Designing a minibinder against Cas2

How can a small protein cover exposed hydrocarbon while also satisfying the charged and polar groups around it? This is the problem posed by a largely helical site on the CRISPR-associated protein Cas2 from the Terrabacteria group, where leucine, phenylalanine and isoleucine lie among arginines, aspartates and a histidine.

Target sequence: MNKYVVSYDLNKEGQRYDLIIHFLKRLPIAIKVLESCWLVKTDKSIDELSDNINTILDSNDEYLVVKFDDFPYGFLHKETIQKINEEF

Starting binder, 79 residues: GPAPEYMKINDNISAELSVEVDEPHDRLLLEFIVPDPTATEDDLKRFVAKMAGVFDQVLEYEIGPSEDGKGKALNIIVN

Backbone model:
């Protein structure tokens, strides 16, 4: 599976948050690492993943998808680090 | 309440979106109110297919008249 960082900045708190969160957490592996930043694993290509997110978000919303191969590192909650070690 | 949130059904048609999280079953209940009287059932079915390509599974959908009778209401349950 491909590994991605997905980060978003939505102009409105509300309905689009519920959509993007539900979409991301249903991917095969998904860990919310920051308030609006996720690490995910999926067989989707970056183009396919971006098309899905474009369907969910408003034209005024912003997001970033980065494919990565290395082990992610940071200063995070202990439970989050544990999930990363288990799944990535 | 919050201002209405709109989503494009296709290039020509927009719908007012309402989302309810069904916490006990871990599902989304989506309602799209399409006020445009020119919107067809096929337009909405194509949008359901698009939503099914985005989310893991569309469990159920229903198309009917909007409450004012002038447009359509699309209800979708997403797993």
């Amino acid at each position: 599976m491909n590994k991605y960082v997905v980060s978003y900045d939505l102009n409105k708190e509300g309905q689009r948050y519920d959509l993007i969160i539900h979409f991301l957490k249903r991917l095969p592996i998904a860990i919310k690492v920051l308030e609006s930043c996720w690490l995910v694993k999926t067989d989707k290509s970056i183009d396919e993943l971006s098309d899905n997110i474009n369907t969910i978000l408003d034209s005024n919303d912003e997001y970033l998808v980065v494919k990565f191969d290395d082990f992610p590192y940071g200063f995070l909650h202990k439970e989050t680090i544990q999930k990363i070690n288990e799944e990535f | 309440g919050p201002a209405p949130e709109y989503m494009k059904i296709n290039d020509n048609i927009s719908a007012e979106l309402s989302v309810e999280v069904d916490e006990p079953h871990d599902r989304l209940l989506l309602e799209f109110i399409v006020p445009d009287p020119t919107a067809t059932e096929d337009d909405l079915k194509r949008f359901v297919a698009k939503m099914a390509g985005v989310f893991d599974q569309v469990l159920e959908y229903e198309i009917g008249p909007s409450e004012d009778g002038k447009g359509k209401a699309l209800n979708i349950i997403v797993n």

All structures and outcomes here are computed predictions, and none comes from an assay. Each variant is made from the best design so far and compared with it. Mutations always refer to the binder and carry forward only where stated.

Problem. Ala52, in the binder's helix, makes no steady contact with Cas2. Ala52Ser would impair recognition of the target. True?

Solution. Not true; predicted recognition stays steady, and the starting design remains in place. Serine also makes no lasting contact, which probably explains why its hydroxyl matters little.

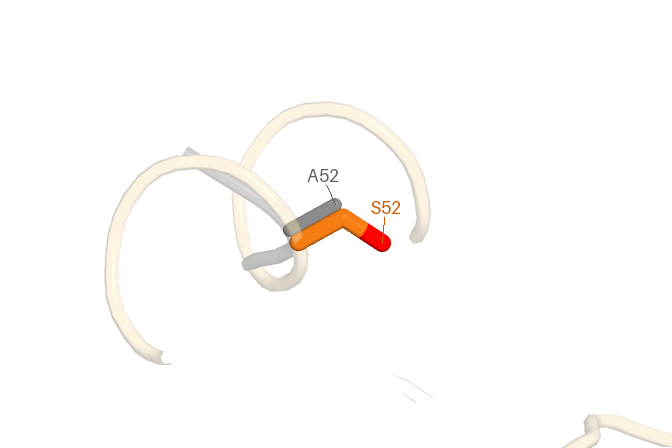
Ala52Ser, with no target residue near enough to draw; close-ups show old side chains in gray, new ones in orange and target residues in blue. Throughout, dashed lines are the polar contacts of just the one model drawn; the text counts only contacts that most of the models share.

Problem. Leu30, on the binder's third strand, rests against target Leu19. What is the likely effect of Leu30Tyr?

Solution. Likely a large loss in binding. No reliable bound arrangement emerges. A bulky ring with a polar tip may fit poorly where the two leucines meet.

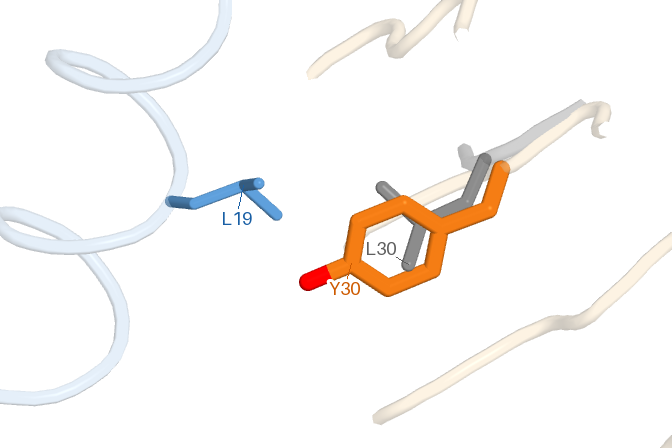
Leu30Tyr beside target Leu19.

Problem. Glu5, on the binder's first strand, lies against target Gln15 and Arg16, hydrogen-bonding to the former's backbone and forming a salt bridge with the latter. Is the Glu5Asp variant a stronger binder?

Solution. Yes, it is predicted to be stronger, and the mutation is kept. Aspartate retains the packing and salt bridge with target Arg16, but gives up the glutamine contacts and sits near the like-charged target Asp58. A shorter side chain may lose less freedom on binding, though the contacts alone do not explain the gain.

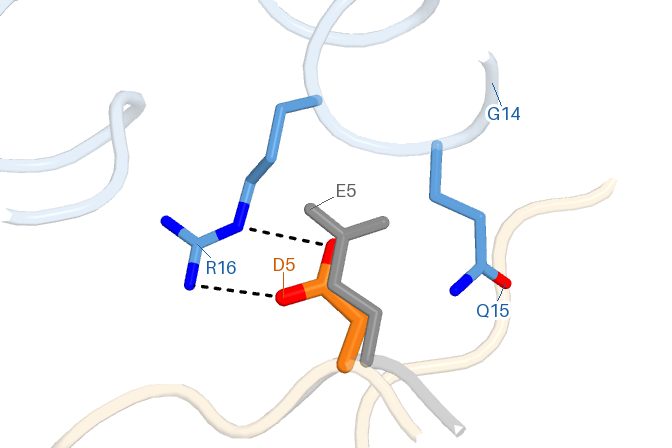
Glu5Asp with target Gly14, Gln15 and Arg16.

Problem. Asn12 sits in a binder loop, without lasting target contact. Asn12Gly would impair recognition. True?

Solution. True, predicted recognition is greatly impaired. Glycine makes no steady contact either. Elsewhere, binder Val19 leaves target Leu19 and binder Asp26 loses bonds to target Lys25 and Arg26, although binder Asp56 gains a salt bridge to that arginine. Added flexibility may shift the interface in this particular sequence.

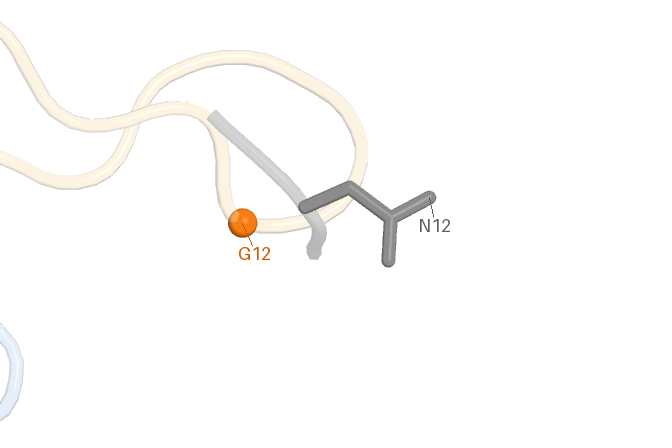
Asn12Gly, with the old binder laid onto the new pose and no target residue near enough to draw.

Problem. Val54, in the binder's helix, nestles among target Phe23, Asn52, Thr55 and Ile56. What is the likely effect of Val54Asp?

Solution. Likely a large loss in binding. The binder can no longer be placed with confidence. Burying a carboxylate in this largely nonpolar patch would presumably strip away its water without supplying a countercharge.

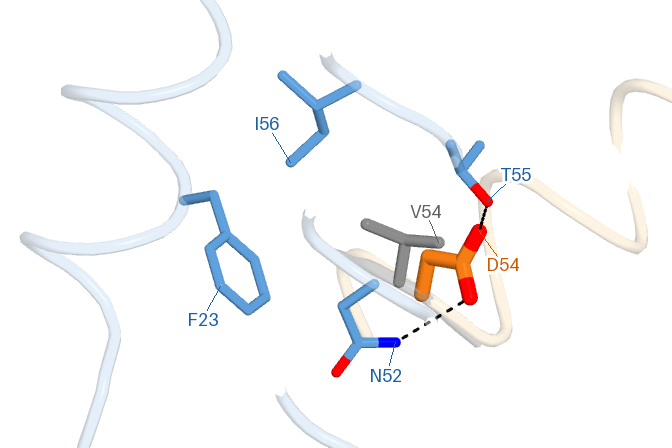
Val54Asp with target Phe23, Asn52, Thr55 and Ile56.

Problem. Leu28, on the binder's third strand, covers target Leu19 and His22. Is the Leu28Ser variant a stronger binder?

Solution. No, it is predicted to be far weaker. Serine touches and hydrogen-bonds to target His22 but no longer reaches target Leu19, and binder Asp26 loses bonds nearby. The new hydrogen bond apparently cannot repay the lost hydrophobic packing.

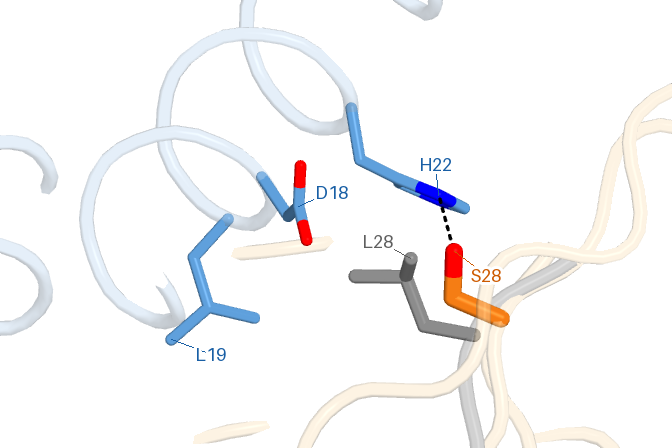
Leu28Ser with target Asp18, Leu19 and His22.

Problem. Asn79, the binder's last residue, makes backbone hydrogen bonds to target His22 and Arg26. Asn79Asp would impair recognition. True?

Solution. Not true; modelled recognition is about the same, and the mutation is not kept. Only the bond to target His22 remains. Because this position works through its backbone, the side chain may matter relatively little.

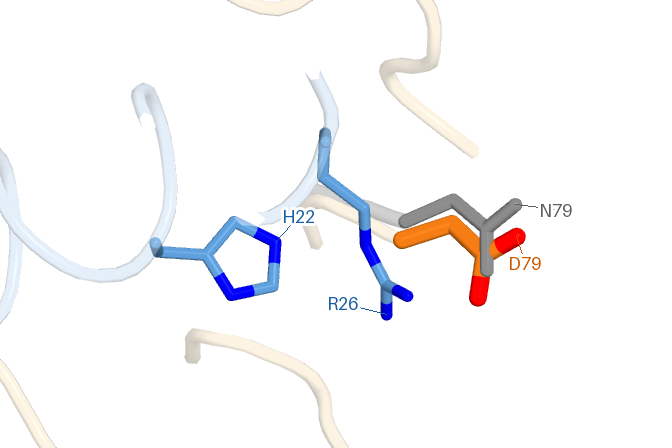
Asn79Asp with target His22 and Arg26.

Problem. Pro65, on the binder's fourth strand, has no steady target contact, while Val78 on the fifth grazes target His22. What is the likely effect of Pro65Arg/Val78Ile?

Solution. Likely a gain in binding, and both mutations carry forward. Arg65 stays out of contact, Ile78 brushes target Leu19 and His22, and binder Leu28 now also meets target Asp18. Replacing proline may regularize the strand, or isoleucine may fill space better, but their contributions cannot be separated.

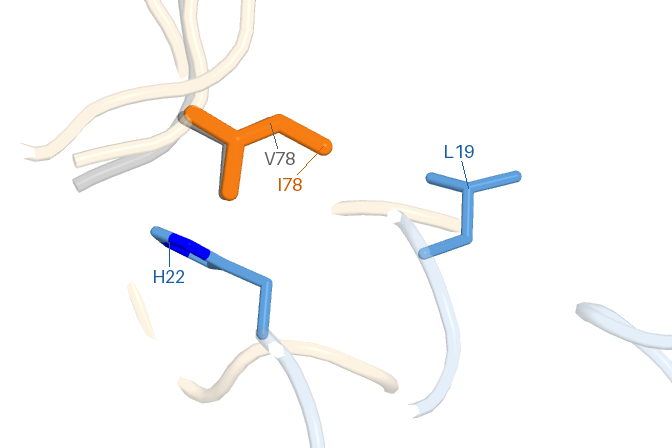
Val78Ile with target Leu19 and His22.

Problem. On the binder's second strand, Leu17 makes a backbone hydrogen bond to target Gln15, which Ser18 skims. The binder's helical Phe55 lies against target His22 and Phe23, and its loop residue Asp56 pairs with target Lys44. Is the Leu17Val/Ser18Asn/Phe55Glu/Asp56Leu variant a stronger binder?

Solution. No, its computed binding is far weaker, with no dependable complex. Putting a charge in place of the aromatic ring and removing a salt bridge are both plausible causes, though neither is isolated.

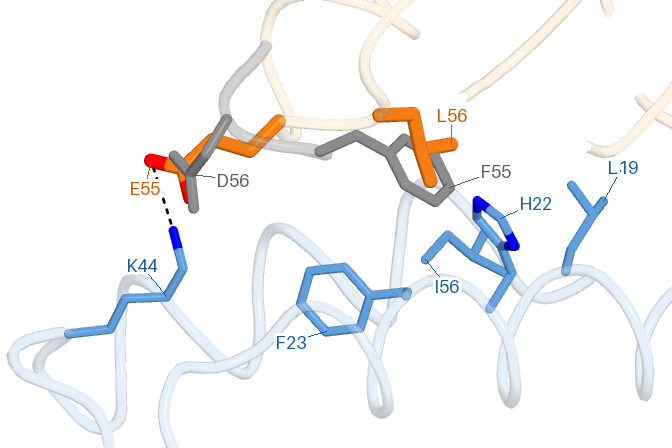
Phe55Glu/Asp56Leu with target Leu19, His22, Phe23, Lys44 and Ile56.

Problem. Asp26, on the binder's third strand, holds target Arg26 through a salt bridge and a backbone hydrogen bond, while binder Asp56 pairs with target Lys44. Asp26Tyr/Asp56Glu would impair recognition. True?

Solution. True, predicted recognition suffers greatly. Tyr26 only grazes target His22, and Glu56 finds no steady partner despite keeping the charge. Binder Asn79 also loses its bond to target Arg26. The lost charge pairing probably contributes.

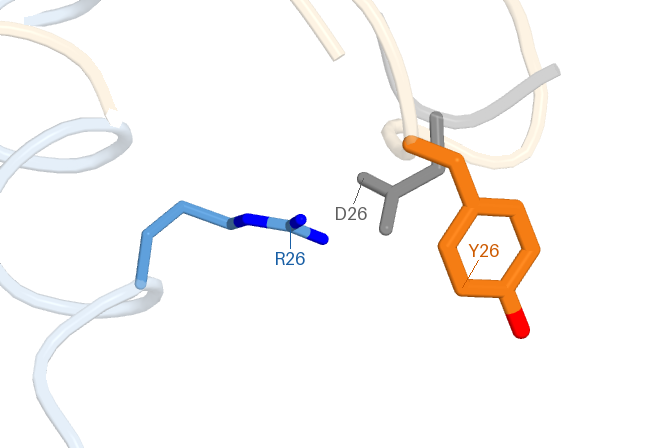
Asp26Tyr beside target Arg26.

Problem. Binder Leu17 bonds to target Gln15, and binder Asp26 to target Arg26. Binder Phe55 rests on target His22 and Phe23, while binder Ile78 brushes target Leu19 and His22. What is the likely effect of Leu17Met/Asp26Gly/Phe55Ser/Ile78Val?

Solution. Likely a large loss in binding. The complex is too uncertain for contacts to be read. Removing an aromatic ring and a salt bridge together may leave too little to hold the binder in place.

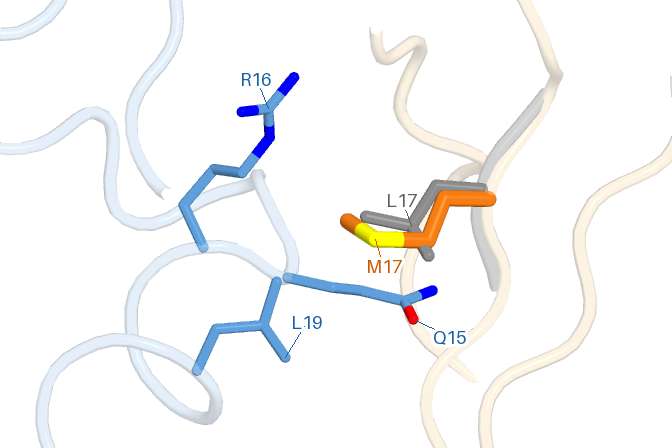
Leu17Met with target Gln15, Arg16 and Leu19.

Problem. In the binder, Asp5 pairs with target Arg16, Leu17 bonds to target Gln15, helical Met51 skims target Thr55, and Asn79 bonds to target His22 and Arg26. Is the Asp5Glu/Leu17Gln/Met51Phe/Asn79Gln variant a stronger binder?

Solution. No, it is expected to be much weaker. Glu5 keeps the salt bridge and spreads onto target Lys12 and Gln15, and Phe51 meets target Leu19 and Thr55. However, Gln17 loses the backbone bond, Gln79 bonds only to target Arg26, and binder Asp56 releases target Lys44. The extra packing seemingly fails to offset these losses.

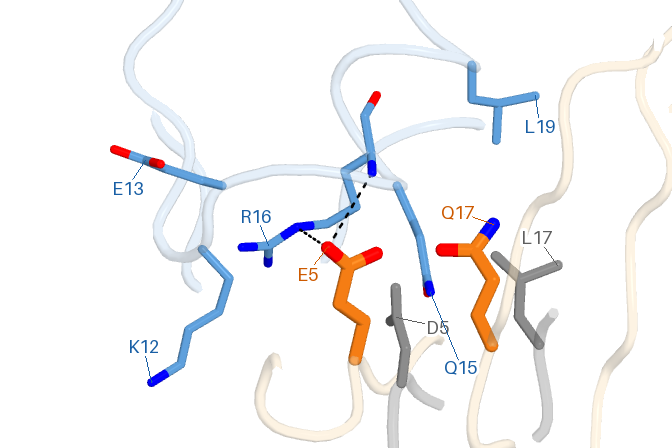
Asp5Glu/Leu17Gln with target Lys12, Glu13, Gln15, Arg16 and Leu19.

Problem. Val21, on the binder's second strand, sits against target Asp18. Val21Asn would impair recognition. True?

Solution. True, modelled recognition is impaired. Asparagine scarcely reaches target Asp18, while the links from binder Asp56 to target Lys44 and from binder Asn79 to target Arg26 disappear. Here the amide seems to surrender packing without earning a hydrogen bond.

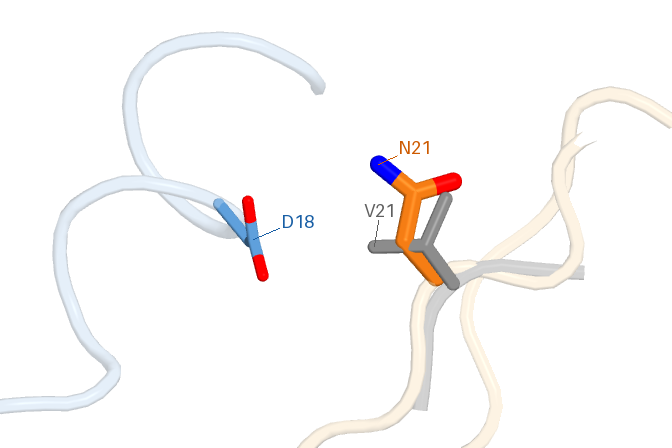
Val21Asn beside target Asp18.

Problem. Glu41, in the binder's helix, has no lasting target contact. What is the likely effect of Glu41Asp?

Solution. Likely a loss in binding. Aspartate makes no steady contact either, and mixed changes elsewhere offer no clear explanation. Its lower preference for helices may unsettle the binder.

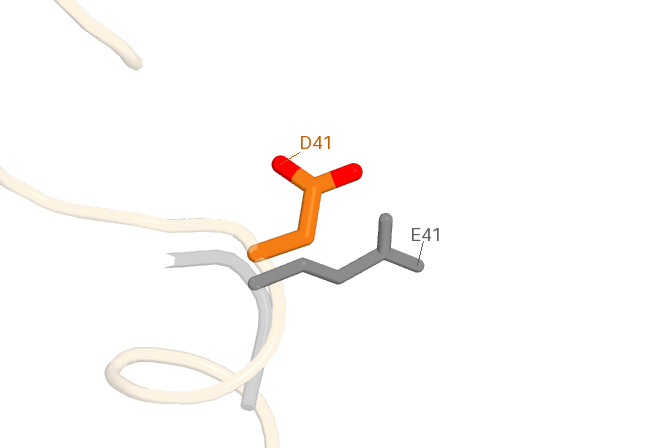
Glu41Asp, with no target residue near enough to draw.

Problem. On the binder's first strand, Asp5 and Met7 both touch target Arg16. Binder Asp26 pairs with target Arg26, and binder Val54 fills the patch around target Phe23 and Ile56. Is the Asp5Gln/Met7Val/Asp26Thr/Val54Tyr variant a stronger binder?

Solution. No, it is predicted to be far weaker and has no well-defined placement. The target arginines lose acidic partners, and tyrosine may crowd the space that suits valine. Any of these changes could contribute.

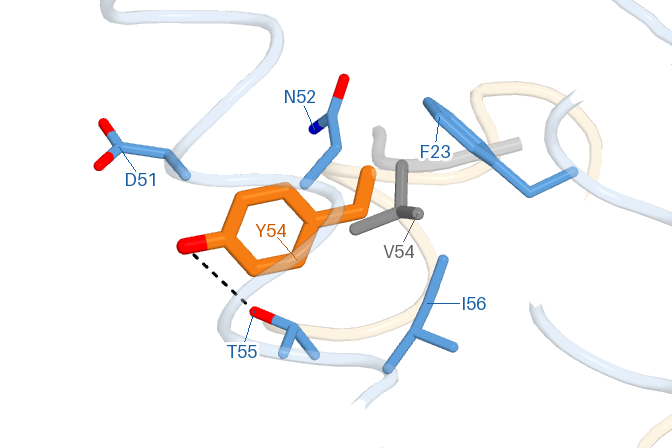
Val54Tyr with target Phe23, Asp51, Asn52, Thr55 and Ile56.

Problem. Binder loop residues Asn12, Pro35 and Gln57 make no steady target contact, while binder Val21 rests on target Asp18. Asn12Gly/Val21Asn/Pro35Ser/Gln57Met would impair recognition. True?

Solution. Not true; predicted recognition improves, and all four mutations are kept. Asn21 now hydrogen-bonds to target Asp18, Met57 grazes target Arg26, and Gly12 and Ser35 have no lasting contacts. Elsewhere in the binder, Met7 meets target Ile56, Leu17 meets target Arg16, and the Ile78 backbone bonds to target His22. Asn12Gly and Val21Asn each hurt when tried alone, so context evidently matters. The combination may reseat the binder, but no single mutation can take the credit.

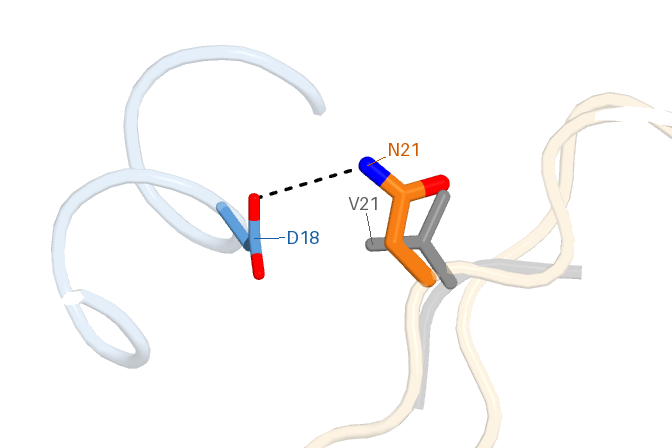
Val21Asn beside target Asp18.

Problem. In the best design so far, binder Leu30 still lies against target Leu19. What is the likely effect of Leu30Tyr in this setting?

Solution. Likely a large loss in binding again. This time tyrosine touches target Leu19 and hydrogen-bonds to target His22. Yet binder Asp5 and Leu17 lose their hydrogen bonds to target Gln15, and binder Val19 leaves target Leu19. The ring probably fits only by displacing its neighbours.

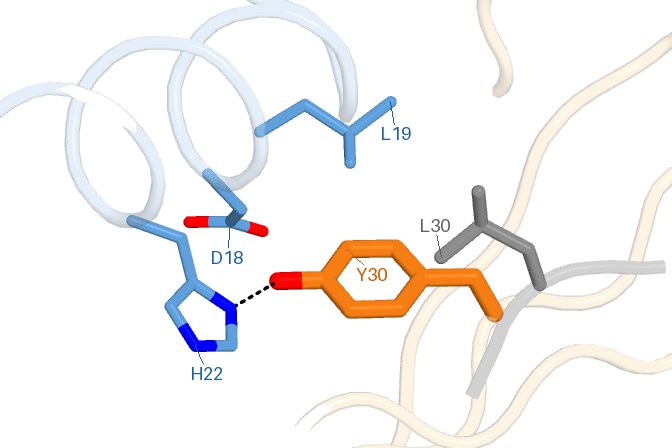
Leu30Tyr with target Asp18, Leu19 and His22.

The best design overall carries Glu5Asp/Asn12Gly/Val21Asn/Pro35Ser/Gln57Met/Pro65Arg/Val78Ile. It is predicted to bind far better than the start, with a confidently modelled interface.

Final sequence: GPAPDYMKINDGISAELSVENDEPHDRLLLEFIVSDPTATEDDLKRFVAKMAGVFDMVLEYEIGRSEDGKGKALNIIIN

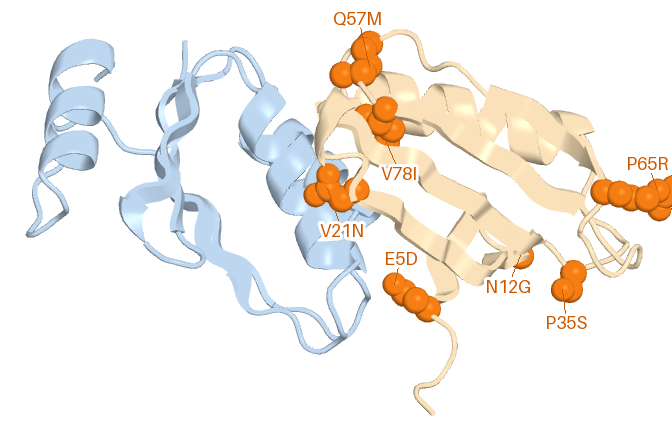
The final complex, with the target in pale blue, the binder in pale orange and side chains that differ from the start as orange spheres.

For this target, the predictions favor a closely fitted hydrophobic centre. Binder Leu28 and Leu30 cover target Leu19, and binder Val54 sits against target Phe23 and Ile56. Binder Phe55 adds an aromatic ring against target His22 and Phe23, although it is never changed alone.

Around that centre, they favor short acidic side chains at binder positions 5, 26 and 56, facing target Arg16, Arg26 and Lys44 respectively, with the most direct evidence at position 5. Backbone hydrogen bonds from binder positions 6, 17, 19, 26, 78 and 79 complete the interface, and asparagine at position 21 seems suitable when it can bond to target Asp18.

The predictions argue against serine at binder position 28, tyrosine at 30 and a buried acid at 54, and against trading snug packing in the centre for a new hydrogen bond. They also favor judging mutations in their full sequence context, even at loop and helix positions away from the interface.